# Side-chain swaps in an antibody Fv against ribosomal protein bL25

The target was large ribosomal subunit protein bL25 from Cyanobacteriota: MALTVETKKRPEGSKPKALRRAGFIPANLYGHNGRESISLVVDAKVVERLLKAAAVKKTEIELNIPELEWTGKTILQEVQIHPAKGTPYHISFLATAKG

The starting Fv, numbered sequentially along its heavy (H:) and light (L:) chains: VH: EVQLVQSGAEVKKPGESLKISCKGSGYSFTYNIIGWVRQMPGKGLEWMGIIILGFLTARYSPSFQGQVTISADKSITTAYLQWSSLKASDTAMYYCARSDVYTDSDIEYWGQGTLVTVSS VL: DIVMTQTPLSSPVTLGQPASISCRSSQSLVDEDGDNDLSWLQQRPGQPPRLLIYKASTRASGVPDRFSGSGAGTDFTLKISRVEAEDVGVYYCMQRLSYNRTFGGGTKVEIK

Predicted complex (target, then binder):
């Protein structure tokens, strides 16, 4: 079964470091609606588990955005890692919405 | 004009429950970060954890994980710190502090403190 | 947890003279932008803490310029160029590299 990840909309104007200090990793969703990108945040503990369980650009992930009533199939398109700490600081999800 | 007003001092016995509050005003609290800080008598500051009010997701310092509950009620812009069973070692001053997700500043706004005394 | 070590524990100082407080962290506080995520707080007797310095060297709003922060990586210093009576209190360093903040043990500044 696909991994399921619950997300929240990223607050407009928010600072990425402030979100990380609160335990959230900034993220994006692409490919769900043309050129649109949705800015999200994901619980850092969820991201930690996700990165242990998923292969970048391969593993299917069911992404849930309750605030938008959106659920869809995605992959991890990109993970940005802190070079000194080895911890993630941004994640991109690419929709694979074949229906 | 941002203010954090904490609930009043508490005198409790070991084993009792307690929920103290930190009410914010002067700005939208949807994406504010409220942190809780303990200061035991004569001791330094200890970070307990945080909550982003709009997400209602709390994060705890390892020392406090499972020891307290941090929660919030967004509708009244209030964060809470709660014990299910107080111990004498919970006697301390408790501060709330606010930061937000929109600036690169740190915690500039602090509540006045809530003194909790737990004695038999 | 990132351990923060402050020295000295107490800093008695003559009015008008400088004070210097040291803070060392158990690991680098440099974040992904190259900023040092170290803050200094002041707690006057009977009052809540007050933010003085963040990002190692940036003064918070309303903080007099006699307060300055310096350092990088794991070693940081707070300086008060000319101590005034209102500066009496306990000073804490705090790391904010991640969601789990930790404080130094505090340094009491007092007039001798």
């Amino acid at each position: 079964m696909a991994l399921t990840v619950e997300t929240k909309k990223r607050p407009e104007g928010s600072k990425p470091k402030a979100l990380r200090r609160a335990g959230f990793i900034p993220a994006n969703l692409y490919g769900h609606n043309g050129r649109e990108s949705i800015s999200l945040v994901v619980d850092a503990k969820v991201v930690e588990r996700l990165l242990k369980a998923a292969a970048v650009k391969k593993t299917e992930i069911e992404l849930n955005i309750p605030e938008l009533e959106w659920t869809g199939k995605t992959i991890l398109q990109e993970v940005q890692i802190h070079p000194a700490k080895g911890t993630p600081y941004h994640i991109s999800f690419l929709a694979t919405a074949k229906g | 004009e941002v203010q954090l007003v904490q609930s009043g001092a508490e005198v409790k016995k070991p084993g009792e429950s307690l929920k103290i509050s930190c009410k914010g005003s002067g700005y939208s609290f949807t994406y504010n970060i409220i942190g809780w800080v303990r200061q035991m008598p004569g001791k330094g500051l200890e970070w307990m954890g945080i909550i982003i009010l709009g997400f209602l997701t709390a994060r705890y310092s390892p020392s406090f994980q499972g020891q307290v509950t941090i929660s919030a009620d967004k509708s009244i812009t209030t964060a809470y710190l709660q014990w299910s069973s107080l111990k004498a070692s919970d006697t301390a001053m408790y501060y709330c502090a606010r930061s937000d997700v929109y600036t690169d500043s740190d915690i500039e706004y602090w509540g006045q403190g809530t003194l909790v005394t737990v004695s038999s | 947890d990132i351990v923060m070590t402050q020295t000295p524990l107490s800093s008695p100082v003559t009015l008008g003279q400088p004070a210097s407080i040291s803070c060392r962290s158990s690991q680098s506080l440099v974040d992904e932008d190259g900023d040092n995520d170290l803050s200094w707080l002041q707690q006057r007797p009977g009052q809540p803490p007050r933010l003085l310095i963040y990002k190692a060297s940036t003064r918070a709003s309303g903080v007099p310029d006699r307060f300055s922060g310096s350092g990088a990586g794991t070693d940081f210093t707070l300086k008060i160029s000319r101590v005034e009576a209102e500066d009496v209190g306990v000073y804490y360093c705090m790391q904010r590299l991640s969601y789990n903040r930790t404080f130094g043990g505090g340094t009491k500044v007092e007039i001798k």

All structures and changes in binding described here were predicted by computation, and none was measured.

Trial 1. L:Val30 went to Gly, L:Asp37 to Tyr and L:Tyr99 to Arg. On the target, whose residues carry no prefix, the valine had grazed His82 and Lys85, the aspartate had salt-bridged Arg21, and the tyrosine had rested on Ala22 with a backbone hydrogen bond to Arg21. The predicted binding outlook was negative. L:Tyr37 and L:Arg99 both lay against Arg21, but those two polar links vanished, as did a salt bridge from H:Asp104. Leaving Arg21 without these partners probably did the damage.

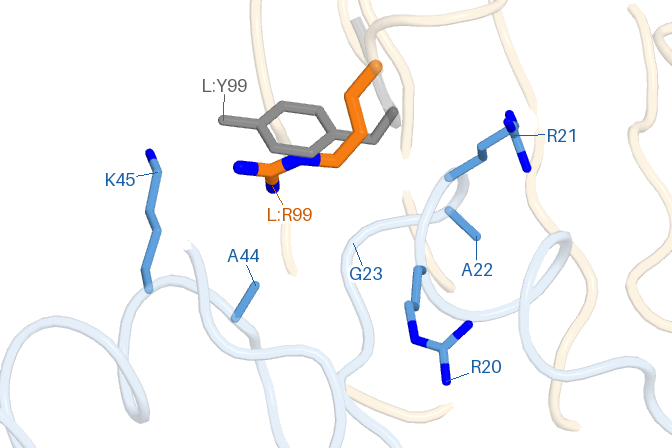
L:Tyr99 to Arg near Arg21, Ala22 and Gly23, with the old side chain gray, the new one orange and target residues blue. Throughout, dashed lines are the polar contacts of just the one model drawn; the text goes by what most predictions agree on, which may be fewer bonds.

Trial 2. H:Ser99, which had no settled contact with the target, became Arg. With this swap, the modelled hold on the target loosened. The new side chain sat close to Arg21, so repulsion between positive charges was the likely cause.

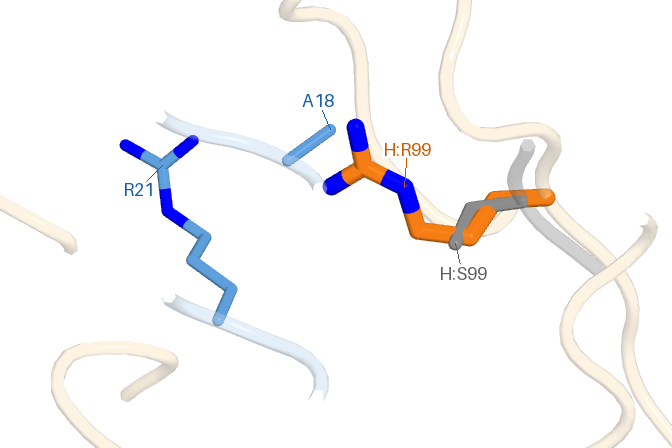
H:Ser99 to Arg beside Ala18 and Arg21.

Trial 3. The swaps were H:Ile50 to Leu, H:Tyr102 to Val, L:Glu32 to Leu and L:Asp33 to Ile. The isoleucine had touched Ala22, and the tyrosine Pro11, Gly13 and Ser14, while the acids had paired with Arg20 and Lys17 respectively. Predicted affinity went down sharply. No reliable pose emerged, but losing two salt bridges and an aromatic ring together may have been too much.

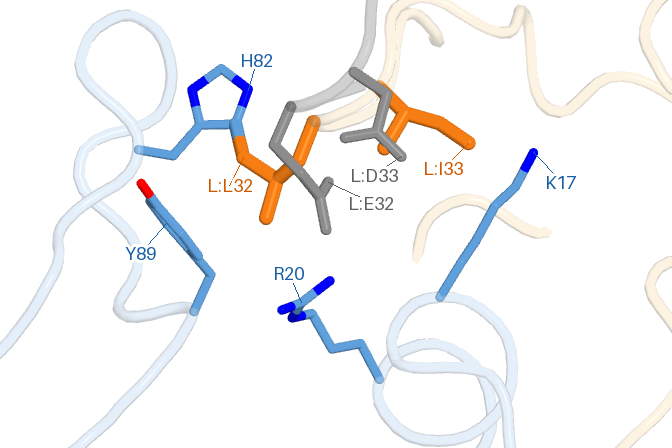
L:Glu32 to Leu and L:Asp33 to Ile, with Lys17, Arg20, His82 and Tyr89.

Trial 4. L:Glu32 alone became Phe. The glutamate had leaned on Lys17, salt-bridged Arg20 and made a backbone hydrogen bond to His82. Introducing the ring left computed affinity about the same, and the starting design remained the current lead. The phenylalanine settled against His82, Pro83 and Tyr89, apparently gaining in packing roughly what was lost in polar contacts.

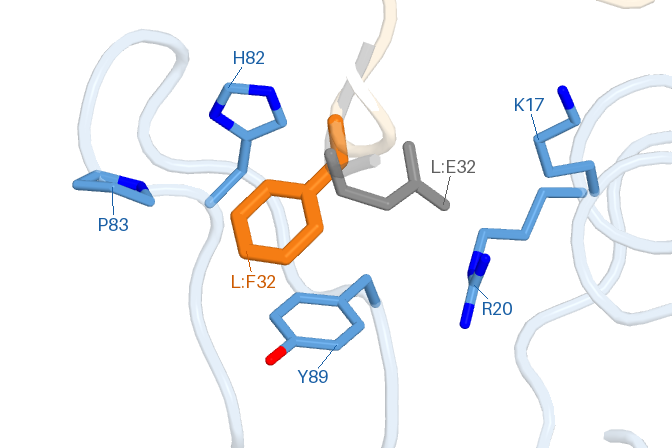
L:Glu32 to Phe among Arg20, His82, Pro83 and Tyr89.

Trial 5. L:Glu32 went to Asp, L:Arg96 to Asp, L:Ser98 to Gly and L:Arg101 to Val. The glutamate had paired with Arg20, and L:Arg96 had lain against Arg21 with a backbone hydrogen bond. The serine had only brushed Arg21, and L:Arg101 had no lasting contact. The predicted change in binding was a decrease. The Fv could not be placed with confidence, so no contacts explained why a more acidic light chain fared worse against this basic patch.

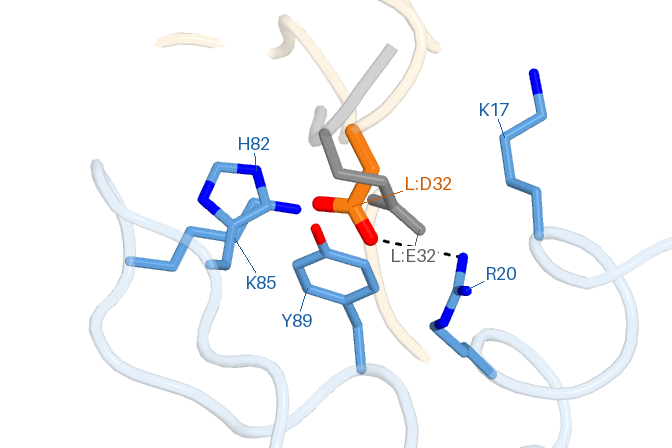
L:Glu32 to Asp near Lys17, Arg20 and His82.

Trial 6. L:Tyr99, resting on Ala22 and bonded backbone to backbone with Arg21, became Trp. The computed outlook for binding was positive, and this variant became the current lead. Tryptophan kept both contacts, and new hydrogen bonds appeared from H:Arg59 to the Ala22 backbone and from the L:Val30 backbone to Lys85. The larger ring may have seated the Fv better at the end of the target helix, although two heavy-chain residues lost some packing.

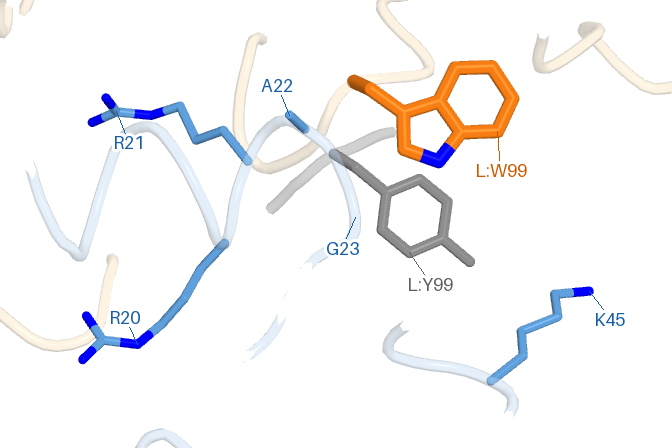
L:Tyr99 to Trp beside Arg21, Ala22 and Gly23.

Trial 7. H:Phe55 went to Trp, H:Thr57 to Val, L:Asp31 to Glu and L:Glu32 to Leu. The phenylalanine had covered Lys8, Pro11, Phe24 and Val41, and the threonine had touched Phe24. L:Asp31 had salt-bridged Lys17 and Arg21, and L:Glu32 had paired with Arg20. The predicted hold tightened, and all four swaps entered the current lead. H:Trp55 and H:Val57 kept the same neighbours, L:Glu31 still touched Lys17, and L:Leu32 met His82, Pro83 and Tyr89. Extra nonpolar surface plausibly outweighed the lost salt bridges, though no single swap could be credited.

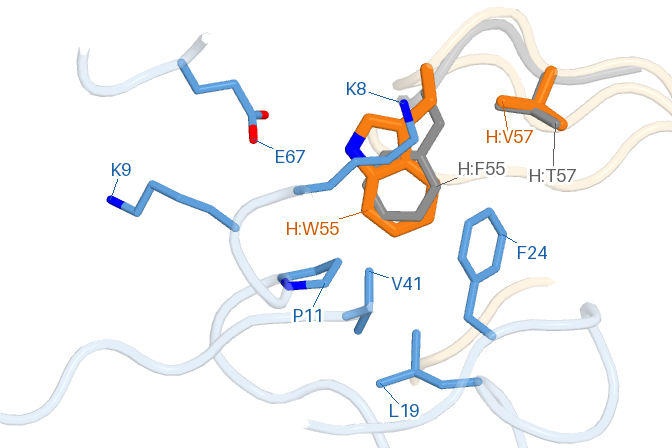
H:Phe55 to Trp and H:Thr57 to Val, with Lys8, Pro11, Phe24 and Val41.

Trial 8. H:Arg59 became Ser. The arginine had hydrogen-bonded the backbones of Ala22 and Gly23, lain across Gly23 and Phe24, and salt-bridged Asp43. Predicted affinity fell steeply. Serine scarcely reached Ala22, and L:Trp99 lost its backbone bond to Arg21. This single swap suggested that the long, charged side chain was an anchor, one that new packing by its neighbours could not replace.

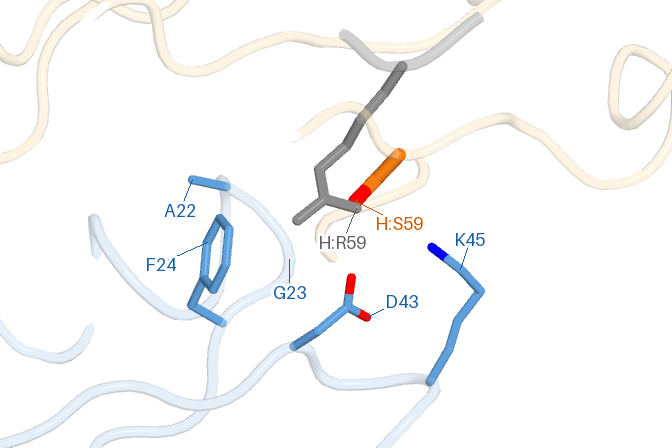
H:Arg59 to Ser near Ala22, Gly23, Phe24 and Asp43.

Trial 9. L:Ser98, in glancing contact with Arg21, became Gly. Removing the side chain left expected affinity essentially unchanged, and the swap was not kept. Glycine made the same marginal contact, so the serine hydroxyl probably contributed little.

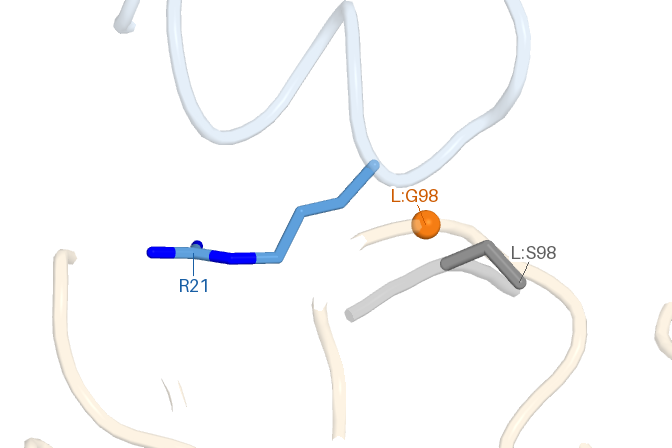
L:Ser98 to Gly beside Arg21.

Trial 10. L:Trp99, which had covered Ala22 and bonded to the Arg21 backbone, became Val. The computed effect on binding was a loss. Valine touched Arg21 but made neither original interaction, and L:Arg101 now bonded to the Arg21 backbone, bringing like charges together. A short, branched residue seemed unable to position this loop as the indole had.

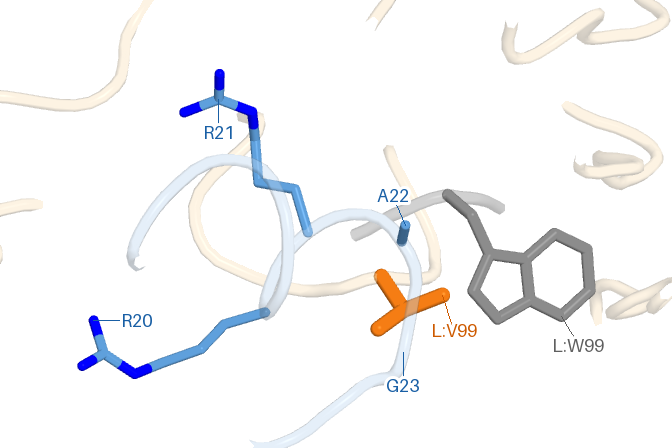
L:Trp99 to Val near Arg21, Ala22 and Gly23.

Trial 11. H:Trp55 went to Phe, L:Glu31 to Asp, L:Leu32 to Asp and L:Trp99 to Tyr. In that order, the old residues had touched the patch around Phe24, Lys17, the patch around His82, and Arg21 with Ala22. The predicted binding outlook was strongly negative. H:Phe55 kept its neighbours, L:Asp31 salt-bridged Lys17 and L:Asp32 hydrogen-bonded His82, but the light-chain positions gave up their packing on Pro83, Tyr89 and Ala22. The polar gains apparently could not make up for smaller rings and the missing leucine.

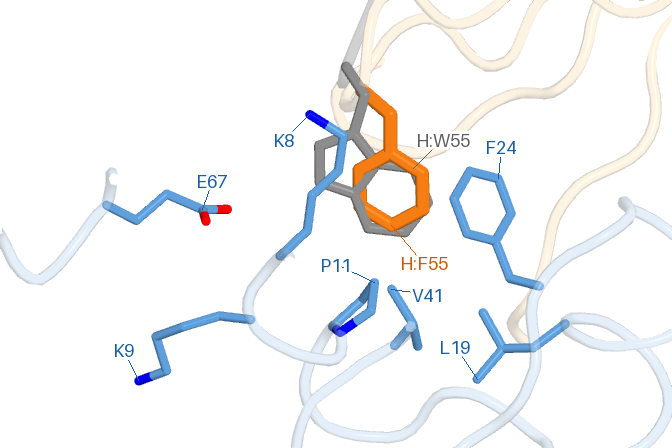
H:Trp55 to Phe among Lys8, Pro11, Phe24 and Val41.

Trial 12. The swaps were H:Val101 to Ile, L:Arg96 to Val and L:Trp99 to Tyr. The valine had nestled among Ser14, Ala18 and Leu19 with a backbone bond to Lys15. Both light-chain residues had met Arg21, the tryptophan also covering Ala22. The modelled grip on the target weakened. H:Ile101 kept the valine's contacts and added Pro11, and L:Val96 touched Arg21, but L:Tyr99 lost Ala22 and the backbone bond. That loss was a plausible cause, though not an isolated one.

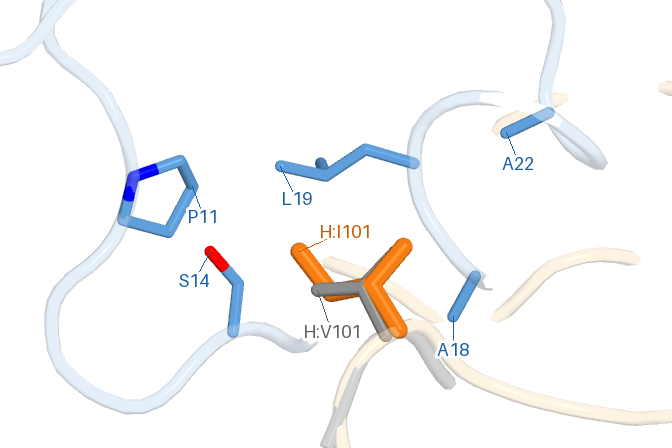
H:Val101 to Ile with Pro11, Ser14, Ala18 and Leu19.

Trial 13. H:Tyr31 went to Asn, H:Tyr102 to Phe and L:Ser98 to Gly. Both tyrosines had touched Pro11, H:Tyr102 had also lined Gly13 and Ser14, and the serine had skimmed Arg21. Predicted affinity went down. H:Asn31 hardly reached Pro11, H:Phe102 traded it for Glu12, and H:Val101 lost Ser14 and Leu19. Since the glycine had been neutral alone, poorer packing along this target loop was the likelier explanation.

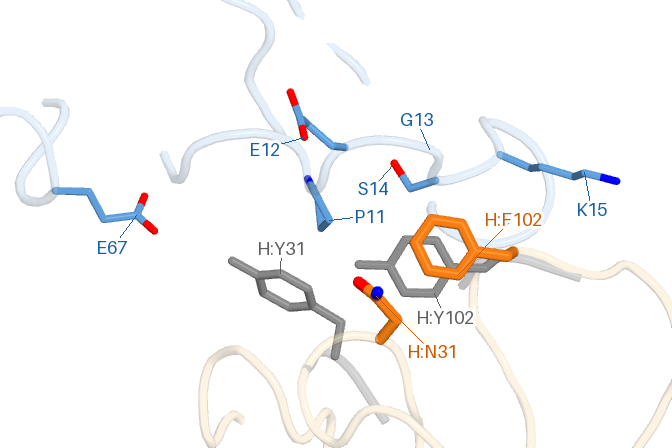
H:Tyr102 to Phe and H:Tyr31 to Asn along Pro11, Glu12, Gly13 and Ser14.

Trial 14. H:Thr103 became Gln, H:Asp104 became Trp, L:Asp37 became Tyr and L:Ser98 became Gln. The heavy-chain pair had grazed Lys15, while L:Asp37 had salt-bridged Arg21 and the serine had brushed it. Introducing these swaps greatly decreased computed affinity. There was no trustworthy pose to inspect, but two bulky aromatics in place of acids could have crowded the basic helix and left its charge uncompensated.

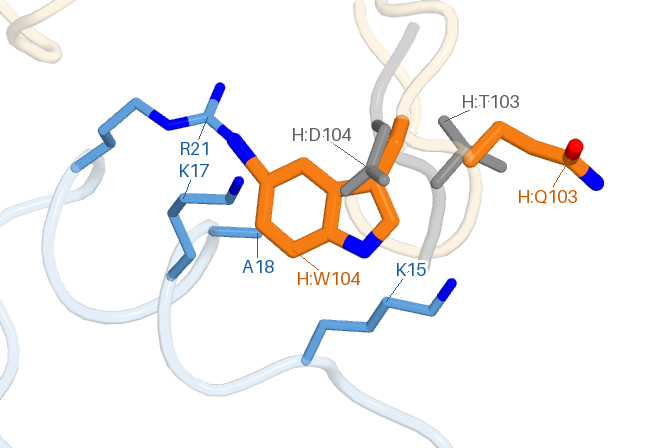
H:Asp104 to Trp and H:Thr103 to Gln near Lys15, Lys17, Ala18 and Arg21.

Trial 15. H:Ser99 went to Trp, H:Glu108 to Tyr and L:Arg96 to Val. Only the arginine had touched the target consistently, lying against the like-charged Arg21. The predicted change in binding was an increase, and all three swaps joined the current lead. L:Val96 kept the packing without the repulsion, while neither aromatic made a steady target contact. Charge relief may have helped, but the same valine had been part of the setback in trial 12, and indirect effects of the aromatics could not be excluded.

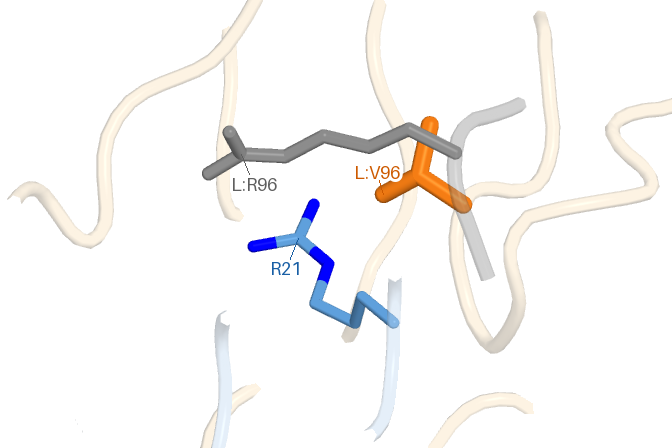
L:Arg96 to Val beside Arg21.

Trial 16. The swaps were H:Asp104 to Leu, L:Glu31 to Asp, L:Asp37 to Pro and L:Ser98 to Glu. In the current lead, L:Glu31 had paired with Lys85 and L:Asp37 with Lys17, while the other two had made only faint contacts around Arg21. The computed binding outlook was much poorer. H:Leu104 touched Lys17, L:Pro37 touched Arg21, L:Asp31 salt-bridged both, and H:Asp106 paired with Arg21. These contacts did not readily explain so large a drop. Losing the Lys85 link or straining the backbone with proline might have contributed.

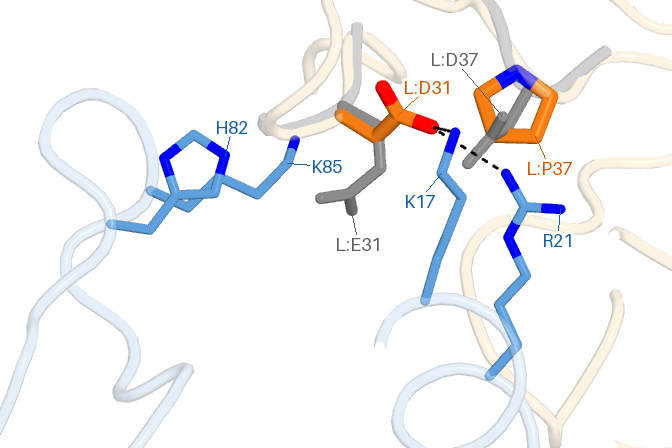
L:Glu31 to Asp and L:Asp37 to Pro, with Lys17, Arg21, His82 and Lys85.

Trial 17. H:Ile52 went to Val, H:Tyr102 to Asn, H:Asp106 to Tyr and L:Asp35 to Ile. The isoleucine had touched Phe24 and the tyrosine the Pro11 loop, while H:Asp106 had grazed Arg21 and L:Asp35 had salt-bridged Lys17. The predicted hold loosened. H:Asn102 hydrogen-bonded the Glu12 backbone, and H:Tyr106 bonded to Lys17 and lay on Arg21, but H:Val52 and L:Ile35 were almost out of reach of their partners. The new hydrogen bonds seemed a poor exchange for lost packing and a salt bridge.

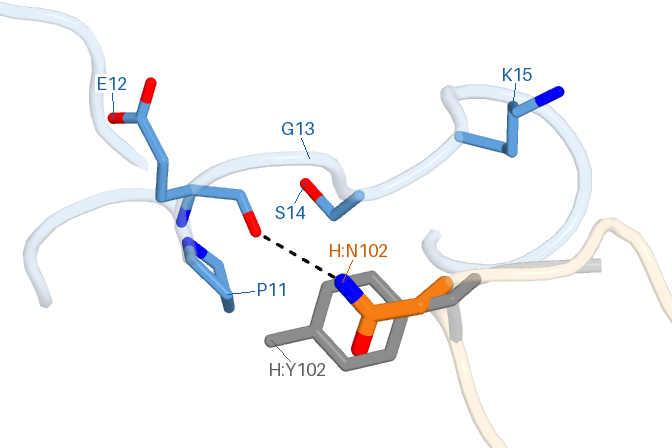
H:Tyr102 to Asn along Pro11, Glu12, Gly13 and Ser14.

Trial 18. H:Arg59 went to Leu, H:Asp104 to Trp and L:Val96 to Tyr. The arginine had engaged Ala22, Gly23, Phe24 and Asp43, the aspartate had skirted Lys15, Lys17 and Arg21, and the valine had rested on Arg21. Predicted affinity dropped a long way, and the pose was uncertain. Leucine could supply none of the arginine's polar bonds, which fitted trial 8, though the two large rings may also have interfered.

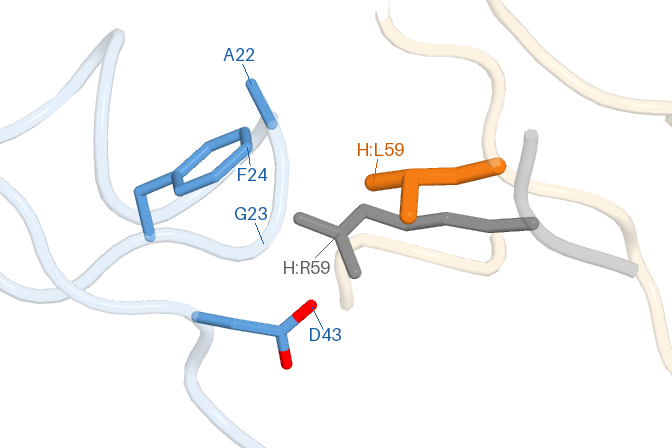
H:Arg59 to Leu near Ala22, Gly23, Phe24 and Asp43.

The best design overall came from trial 15 and also carried the swaps of trials 6 and 7. Its interface was modelled with confidence, and it was predicted to bind far better than the starting Fv.

Its sequence: VH: EVQLVQSGAEVKKPGESLKISCKGSGYSFTYNIIGWVRQMPGKGLEWMGIIILGWLVARYSPSFQGQVTISADKSITTAYLQWSSLKASDTAMYYCARWDVYTDSDIYYWGQGTLVTVSS VL: DIVMTQTPLSSPVTLGQPASISCRSSQSLVELDGDNDLSWLQQRPGQPPRLLIYKASTRASGVPDRFSGSGAGTDFTLKISRVEAEDVGVYYCMQVLSWNRTFGGGTKVEIK

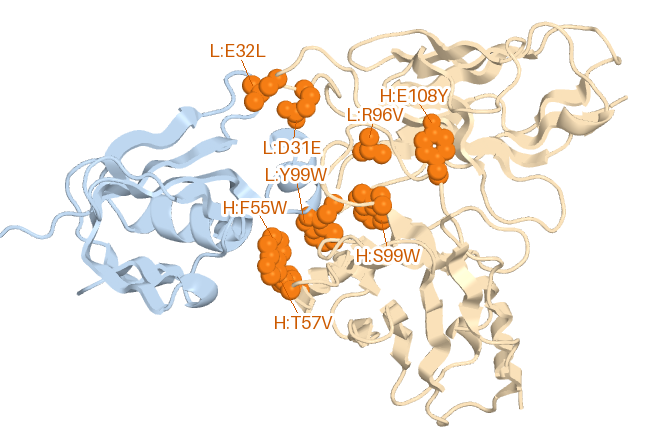
The final complex, with the target pale blue, the binder pale orange and side chains that differ from the start as orange spheres.

For this target, the predictions favored an arginine at H:59, able to reach both Asp43 and the backbone of Ala22 and Gly23, and a tryptophan at L:99 over Ala22. Single swaps supported both. Combined swaps pointed less directly to a large aromatic at H:55 over Phe24 and Val41, and to tyrosines at H:31 and H:102 along the Pro11 loop, beside H:Val101 and its backbone bond to Lys15. Leucine at L:32 suited His82 and Tyr89 in the best design, although phenylalanine alone had been neutral there.

Around the basic helix, the predictions favored acids at L:33, L:35 and L:37 for Lys17, glutamate at L:31 for Lys85, and a small nonpolar residue at L:96 against Arg21. They argued against adding positive charge near Arg21, shortening H:Arg59 or L:Trp99, and combinations that put bulky or nonpolar residues in place of the aspartates at L:33, L:35, L:37 or H:104.